# Substitutions in a minibinder against a PsbP C-terminal domain-containing protein

The target is a PsbP C-terminal domain-containing protein from Sphingobacteriaceae.

Target sequence: MTTFRFLGLLLFLFFAGKNSIAQTLKTYKDATNHFEISIPANWSVTKSNPRLKFIAIRPQTEEYTSVPENINLNFIEAPDVNLDAAYAMSIESNSALDGFIAVTKKGTAADGRYKWYVNTHKDLQNNLTLQTIVFVYYYKQKAILLTCTALPESFEKYNPVFFKIANSLKLQ

Starting binder: RKTPSEMTLPERFRRASRNPFIFLRNFRPIRKLVDILSENEGTLTPEEVAEIFRQINELWEAEEEADEAAE

Predicted complex (target, then binder):
């Protein structure tokens, strides 16, 4: 009896600790590509090339030897498929990349709006291990990929933020 | 270079899967350019800022061209 109550208290403390990294979100609207997304307000938005609809990067303070937590959004015209097919194709394509190690976790949103997978890659060029979580949506004949990346030592800390970003995505 | 309409569906997914890693392969030169922005905050002209972003974009495009040319 006391053992279960102590375990419940420990879980509460862990939730409280994780909630301490909650940040104010800023909403970005794109009328041309018909989406809205909310990002921590202190992250920078970067226009990188015409293939990526959106990229956001957490600012680094001092150490420039590491990869900053970042996200990008990409739209793929994928007529005549569905969410499950787009999800399978995303996993297959990601698994074919140089340095791929494993898909370590998979899941589906409670409302079925997206499916997600966590994977690990080795970036041999910079001798870094990277973790990504990819959120796959399917809407109006498009596969939408939200790819979120962090170093292993920060991934668990920022994964709740990545889910907040994924849940904020509105497709019109 | 192929346009989006010229790609098969598998080609589109492979390209999309590469985009994050193209960015990450260039994070060190991109970081050096960001250092210039940070160290000179408020003293760079709009033209100098635009040139720095142009150089970042050039690194991205060069990597995409190299990936597309590889068979």
């Amino acid at each position: 009896m006391t053992t279960f109550r102590f375990l419940g208290l420990l879980l509460f403390l862990f939730f409280a600790g994780k909630n301490s990294i909650a940040q104010t979100l800023k909403t970005y609207k794109d009328a041309t590509n018909h989406f809205e997304i909310s990002i921590p307000a202190n992250w920078s938005v970067t226009k990188s090339n015409p293939r990526l609809k959106f990229i956001a990067i957490r600012p680094q303070t001092e150490e420039y030897t590491s990869v900053p937590e970042n996200i990008n959004l990409n739209f793929i015209e994928a007529p005549d498929v569905n969410l499950d097919a787009a999800y399978a194709m995303s996993i297959e394509s990601n698994s074919a990349l140089d340095g791929f190690i494993a898909v370590t976790k998979k899941g589906t949103a409670a409302d079925g709006r997206y499916k997600w997978y966590v994977n690990t890659h080795k970036d041999l060029q910079n001798n870094l291990t990277l973790q990504t979580i990819v959120f796959v949506y399917y809407y109006k004949q498009k596969a939408i990929l939200l790819t979120c990346t962090a170093l292993p030592e920060s991934f668990e800390k920022y994964n709740p933020v990545f889910f907040k970003i994924a849940n904020s995505l509105k497709l019109q | 270079r192929k346009t989006p309409s010229e790609m098969t569906l598998p080609e589109r997914f492979r390209r999309a899967s590469r985009n994050p890693f193209i960015f990450l392969r260039n994070f060190r030169p991109i970081r050096k350019l960001v250092d210039i922005l940070s160290e000179n905050e408020g003293t760079l002209t709009p033209e100098e800022v635009a040139e720095i972003f142009r150089q970042i974009n050039e690194l991205w495009e060069a990597e995409e061209e190299a990936d597309e040319a590889a068979e």

Nothing here has been assayed, so the structures and the effects on binding are all a model's predictions.

## 1. F27->Q

The predicted effect of F27->Q, in the binder's first helix, is to reduce binding relative to the starting design. The phenylalanine only grazes target V67 and S66, yet with glutamine the binder cannot be placed reliably. Such light contacts do not explain the loss. The start remains the incumbent, the best design so far.

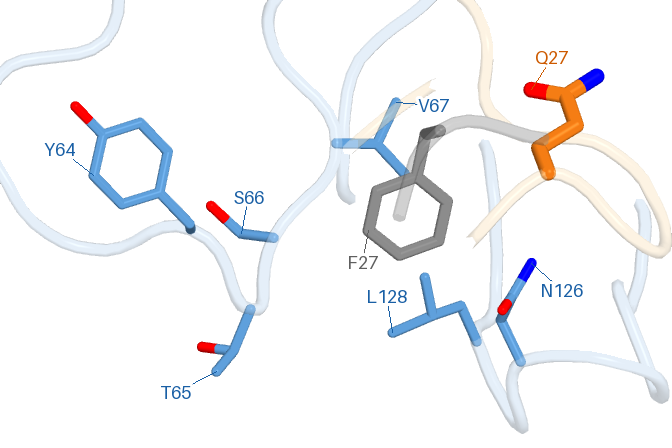
F27->Q laid onto the earlier pose near target Y64, S66 and V67, with the old side chain gray, the new one orange and target residues blue. Here and below, any dashes link polar atoms that lie close in one sampled model; the description keeps to bonds found in a majority of the models.

## 2. N19->L

Computationally, the candidate carrying N19->L in helix 1 binds more favorably than the incumbent. Asparagine rests against target L52, whereas leucine reaches both L52 and R51. A nonpolar side chain probably suits that leucine and the arginine's hydrocarbon stem better than an amide does.

Elsewhere, the backbone of binder R14 gains a hydrogen bond to target S93, while binder P10, R15 and L24 give up some packing. N19->L is carried forward.

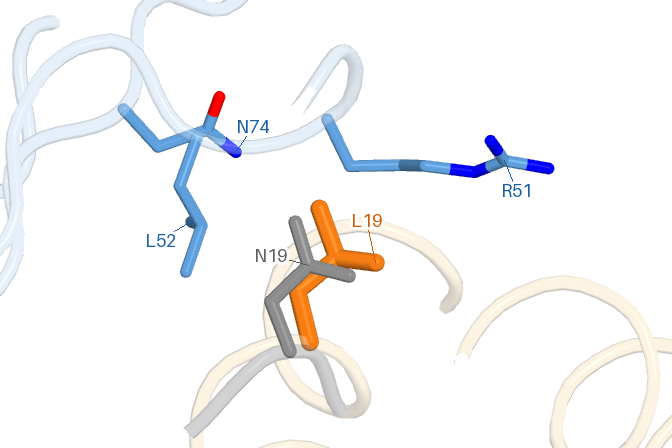
N19->L beside target R51, L52 and N74.

## 3. F27->T

Once F27->T is introduced, the design is expected to become a weaker binder. In the current incumbent, the ring lies against target I57, V67 and P68, a nonpolar patch spanning a strand and a loop. Threonine is probably too short and polar to cover it, although this candidate yields no dependable bound structure to check. F27 stays.

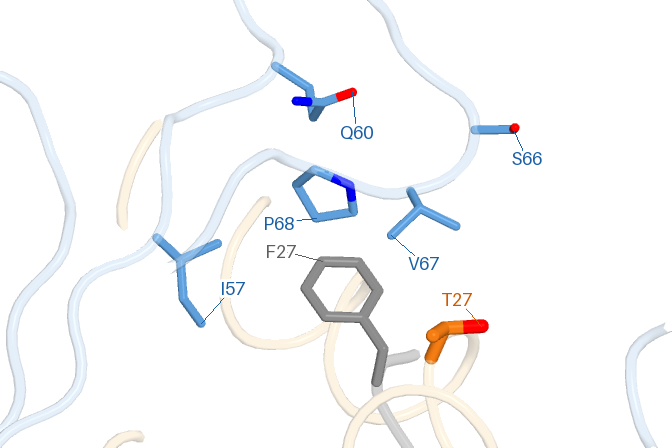
F27->T with target I57, Q60, V67 and P68.

## 4. F23->S

The binder with F23->S, also in helix 1, is predicted to underperform the incumbent. Phenylalanine covers target strand residues I55, I57 and N70, while serine makes no lasting contact. Leaving those isoleucines uncovered is the likely cost. Binder R15 and R31 pick up packing, but binder R14 loses its backbone hydrogen bond to target S93. The substitution is dropped.

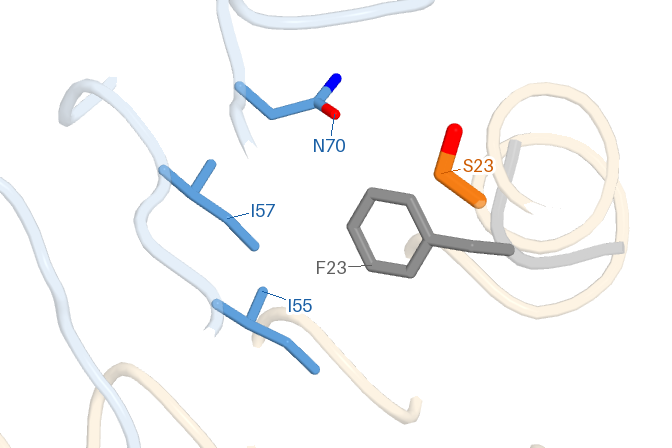
F23->S facing target I55, I57 and N70.

## 5. L9->V

L9->V, early in helix 1, seems not to matter for predicted binding. Both side chains touch target A78 and M89, suggesting that the shorter aliphatic group is enough here. Farther away, binder E61 gains contact with target R51, and binder W60 loses its packing against target N49. The incumbent keeps L9.

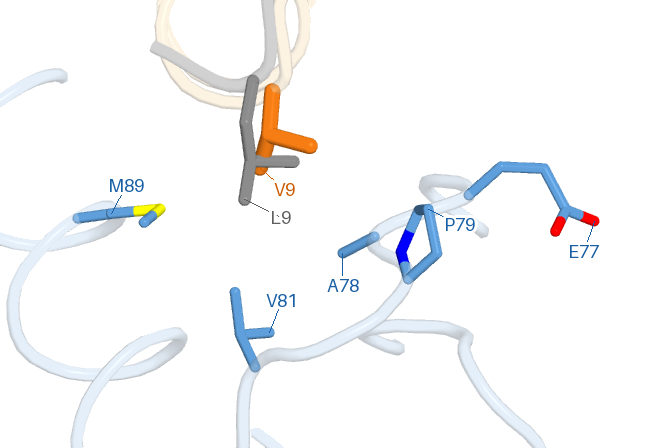
L9->V near target A78, V81 and M89.

## 6. R18->H

In the model, the R18->H candidate behaves as the incumbent's equal. This helix 1 position leans on target loop residue L97 with either side chain, so arginine's full positive charge appears unnecessary for that contact. Binder W60 again loses packing against target N49, and R18 is retained.

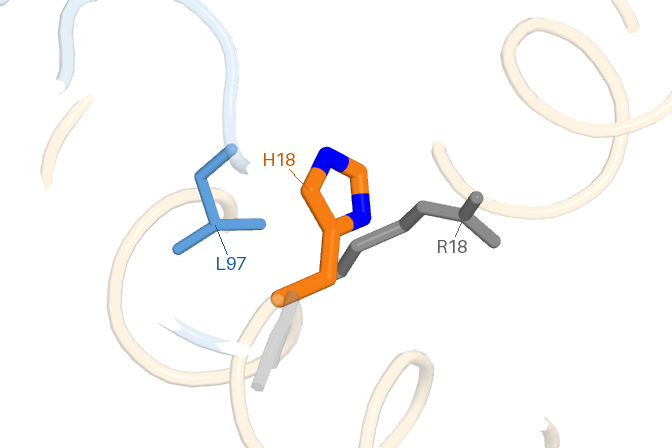
R18->H next to target L97.

## 7. F27->N

What F27->N does to computed binding is weaken it. The ring's packing against target I57, V67 and P68 disappears, and asparagine finds no stable partner. New contacts elsewhere, binder P10 against target M89 and a salt bridge from binder E41 to target K26, evidently do not compensate.

Glutamine, threonine and asparagine all fall short here, which suggests that the patch prefers a large nonpolar side chain. The incumbent is unchanged.

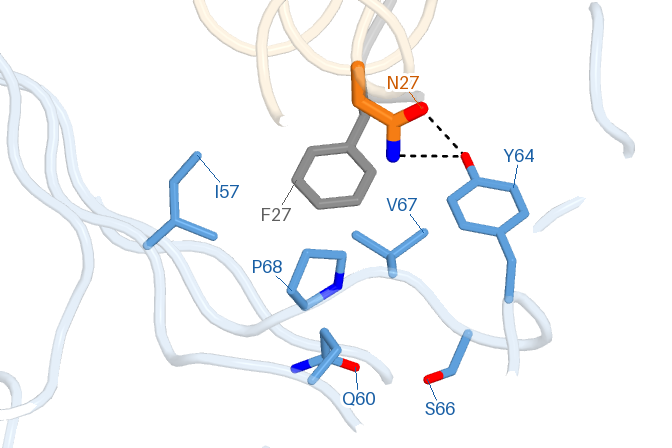
F27->N among target I57, Y64, V67 and P68.

## 8. S17->T + L19->P

Computationally, the binder carrying S17->T + L19->P compares unfavorably with the incumbent. Beforehand, binder S17 touches target S93 and L97, and binder L19 touches target R51 and L52. Afterward, the binder's placement is too uncertain to read contacts from.

Proline lacks a backbone NH and may distort helix 1, while threonine's branch could crowd its neighbors. Neither is tested alone, so the blame cannot be assigned, and neither is kept.

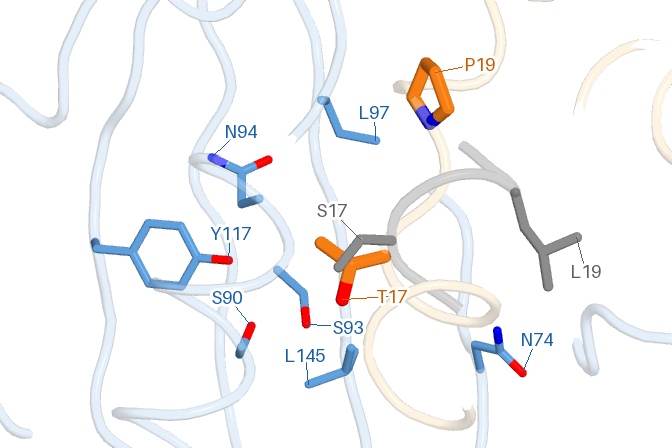
S17->T + L19->P with target N74, S93, N94 and L97.

## 9. R25->H

With R25->H in helix 1, the design is predicted to bind neither more tightly nor more weakly. Arginine only skims target D123, Q125 and N126, whereas histidine sits against Q125 and hydrogen-bonds to it. Binder P10, V34 and E41 also gain contacts, while binder W60 loses packing against target N49. The added contacts bring no clear benefit, so R25 stays.

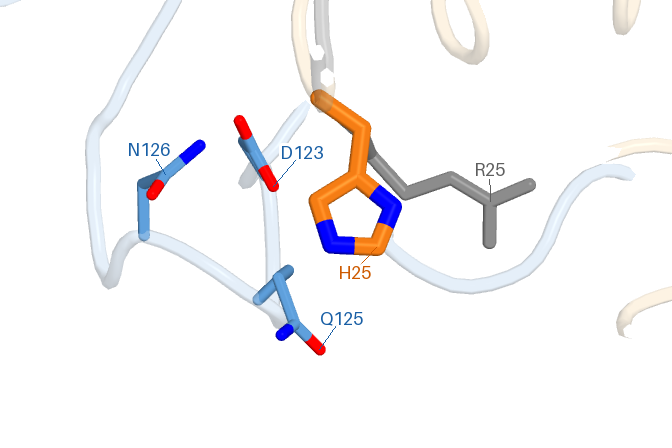
R25->H alongside target D123, Q125 and N126.

## 10. F13->S + L19->V

The binder with F13->S + L19->V underperforms the incumbent by a wide margin in the prediction. Binder F13, in helix 1, nestles between target helix residues A86, M89 and S90 and strand residues I76 and A143. Serine would leave that largely nonpolar pocket unfilled, and valine might not reach target R51 and L52 as leucine does.

The model settles on no trustworthy arrangement for this candidate, and the pair's effects cannot be separated. Both are discarded.

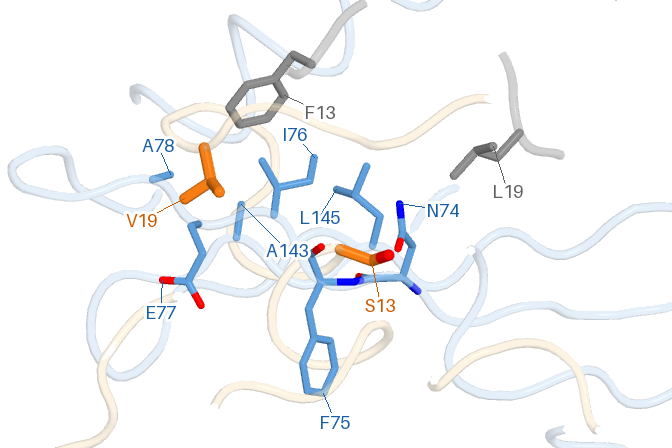
F13->S + L19->V superimposed on the earlier pose, near target I76, A78, A143 and L145.

## 11. F21->R

F21->R, in helix 1, seems to help predicted binding a great deal. Phenylalanine hardly reaches target D98 and K122. Arginine hydrogen-bonds to the backbone of target N94 and D98 and to the N94 side chain, while lying against target L97 and H121.

The likely reason is that this site offers oxygen acceptors that a phenyl ring cannot satisfy. Arginine supplies donors at its tip and still has a hydrocarbon stem for packing. Binder I56 also gains contact with target P50, and this candidate becomes the incumbent.

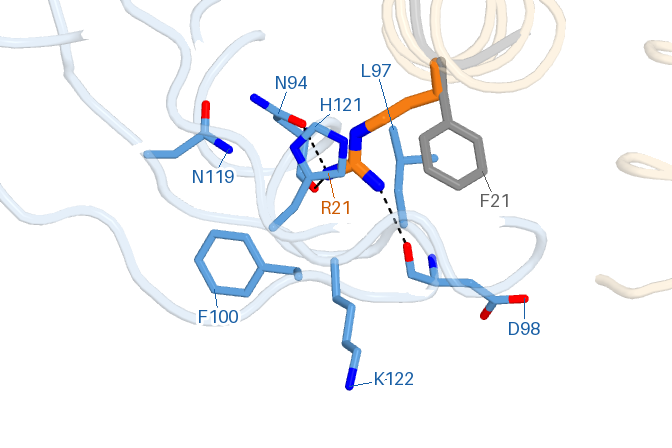
F21->R amid target N94, L97, D98 and H121.

## 12. W60->F

The W60->F candidate, altered in helix 2, behaves as an improved binder in the model. Tryptophan spans the target loop from N49 to L52 and hydrogen-bonds to N49, while phenylalanine touches only R51 and L52. The backbone of binder A16 gains a hydrogen bond to target N74, but binder R21 loses its bond to the target N94 side chain, and binder I56 leaves target P50.

The smaller ring may let the binder seat more comfortably, though the contacts alone do not account for the gain. W60->F is carried forward.

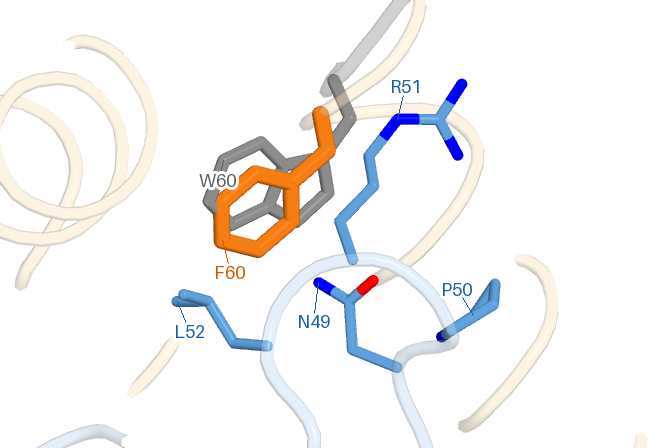
W60->F against target N49, P50, R51 and L52.

## 13. P20->T + F53->K

Once P20->T + F53->K is introduced, the design is expected to bind more tightly. In helix 1, proline touches target N72 and T147, and threonine keeps only T147. In helix 2, phenylalanine's contact with target S48 gives way to a hydrogen bond from lysine to the backbone of target K47. Binder R14, S17 and R18 gain packing against target L97, while binder A16 loses its bond to target N74.

Replacing proline may relax helix 1, and lysine may suit an exposed carbonyl, but neither can be credited alone. Both pass into the new incumbent.

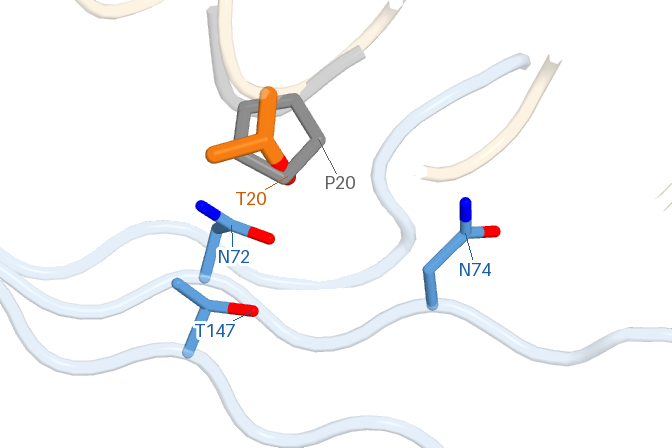
P20->T near target N72, N74 and T147.

## 14. S17->F

S17->F does essentially nothing to predicted binding. Serine hydrogen-bonds to target S93 and touches S93 and L97, whereas phenylalanine reaches target S90, N94, V134 and L145. Binder T20 gains a hydrogen bond to target N72, but binder R21 stops hydrogen-bonding to target N94, and binder R18 leaves target L97. The extra burial may simply offset these losses. S17 is kept.

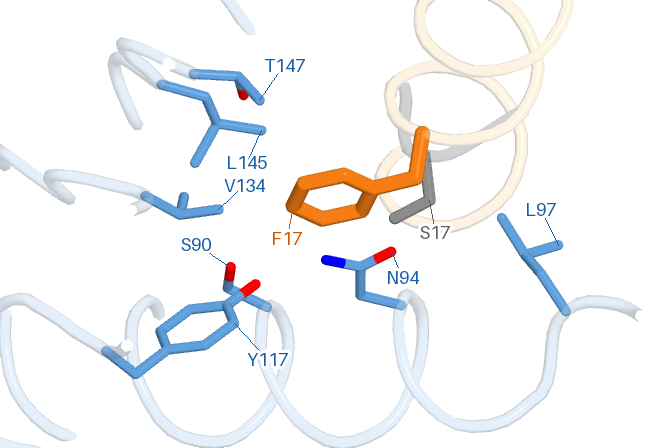
S17->F with target S90, N94, V134 and L145.

## 15. S17->M

Computationally, the candidate carrying S17->M binds comparably to the incumbent. Methionine gives up serine's hydrogen bond to target S93, keeps the packing against S93 and L97, and extends to target S90, N94 and L145. Binder T20 again bonds to target N72, while binder R21 loses its bond to the backbone of target N94. This looks like another even trade, and the incumbent stands.

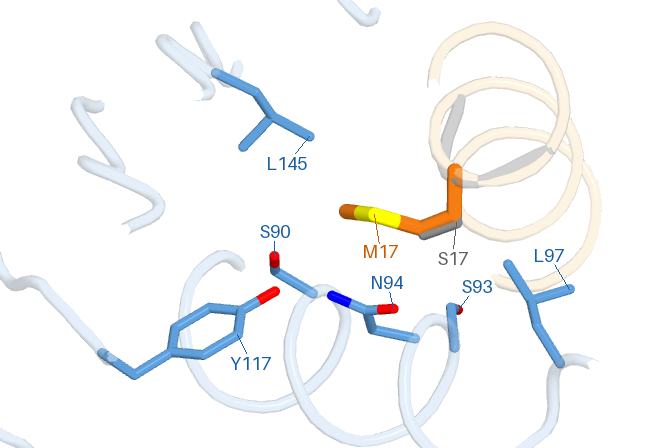
S17->M with target S90, S93, N94, L97 and L145.

## The resulting design and what the target wants

The best design overall is candidate 13, which carries N19->L + P20->T + F21->R + F53->K + W60->F. It is predicted to bind far better than the start, and its interface is modelled with confidence.

Final binder: RKTPSEMTLPERFRRASRLTRIFLRNFRPIRKLVDILSENEGTLTPEEVAEIKRQINELFEAEEEADEAAE

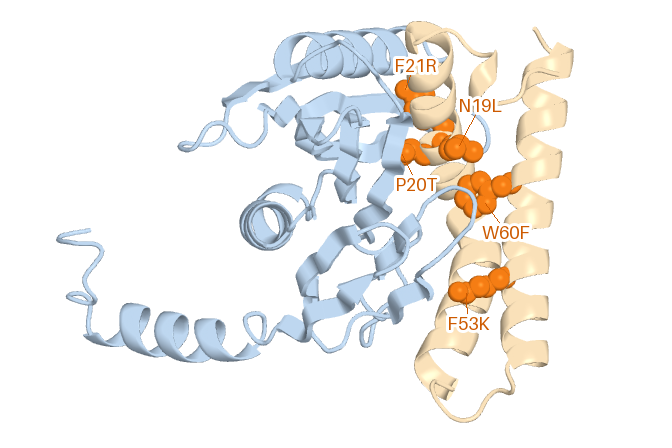
The whole final complex, with the target pale blue, the binder pale orange and the side chains that differ from the start as orange spheres.

The predictions favor an interface carried mainly by helix 1, with large nonpolar side chains over the target's hydrophobic patches. Binder F23 and F27 cover the surface around target I55, I57 and V67. Binder F13 fills the pocket by target I76 and M89, although it is only tested in a pair. Leucine is preferred to asparagine at binder position 19, and the largest predicted gain comes from arginine at 21, which donates hydrogen bonds to target N94 and D98.

On helix 2, phenylalanine is favored over tryptophan at position 60, beside target R51 and L52. Binder K53 and T20 are supported only together. Binder positions 9, 17, 18 and 25 tolerate the single substitutions tried without benefiting, even where contacts are added.

The predictions argue against smaller polar side chains at binder positions 23 and 27 and, with the caution due to paired substitutions, against serine at 13 and proline at 19.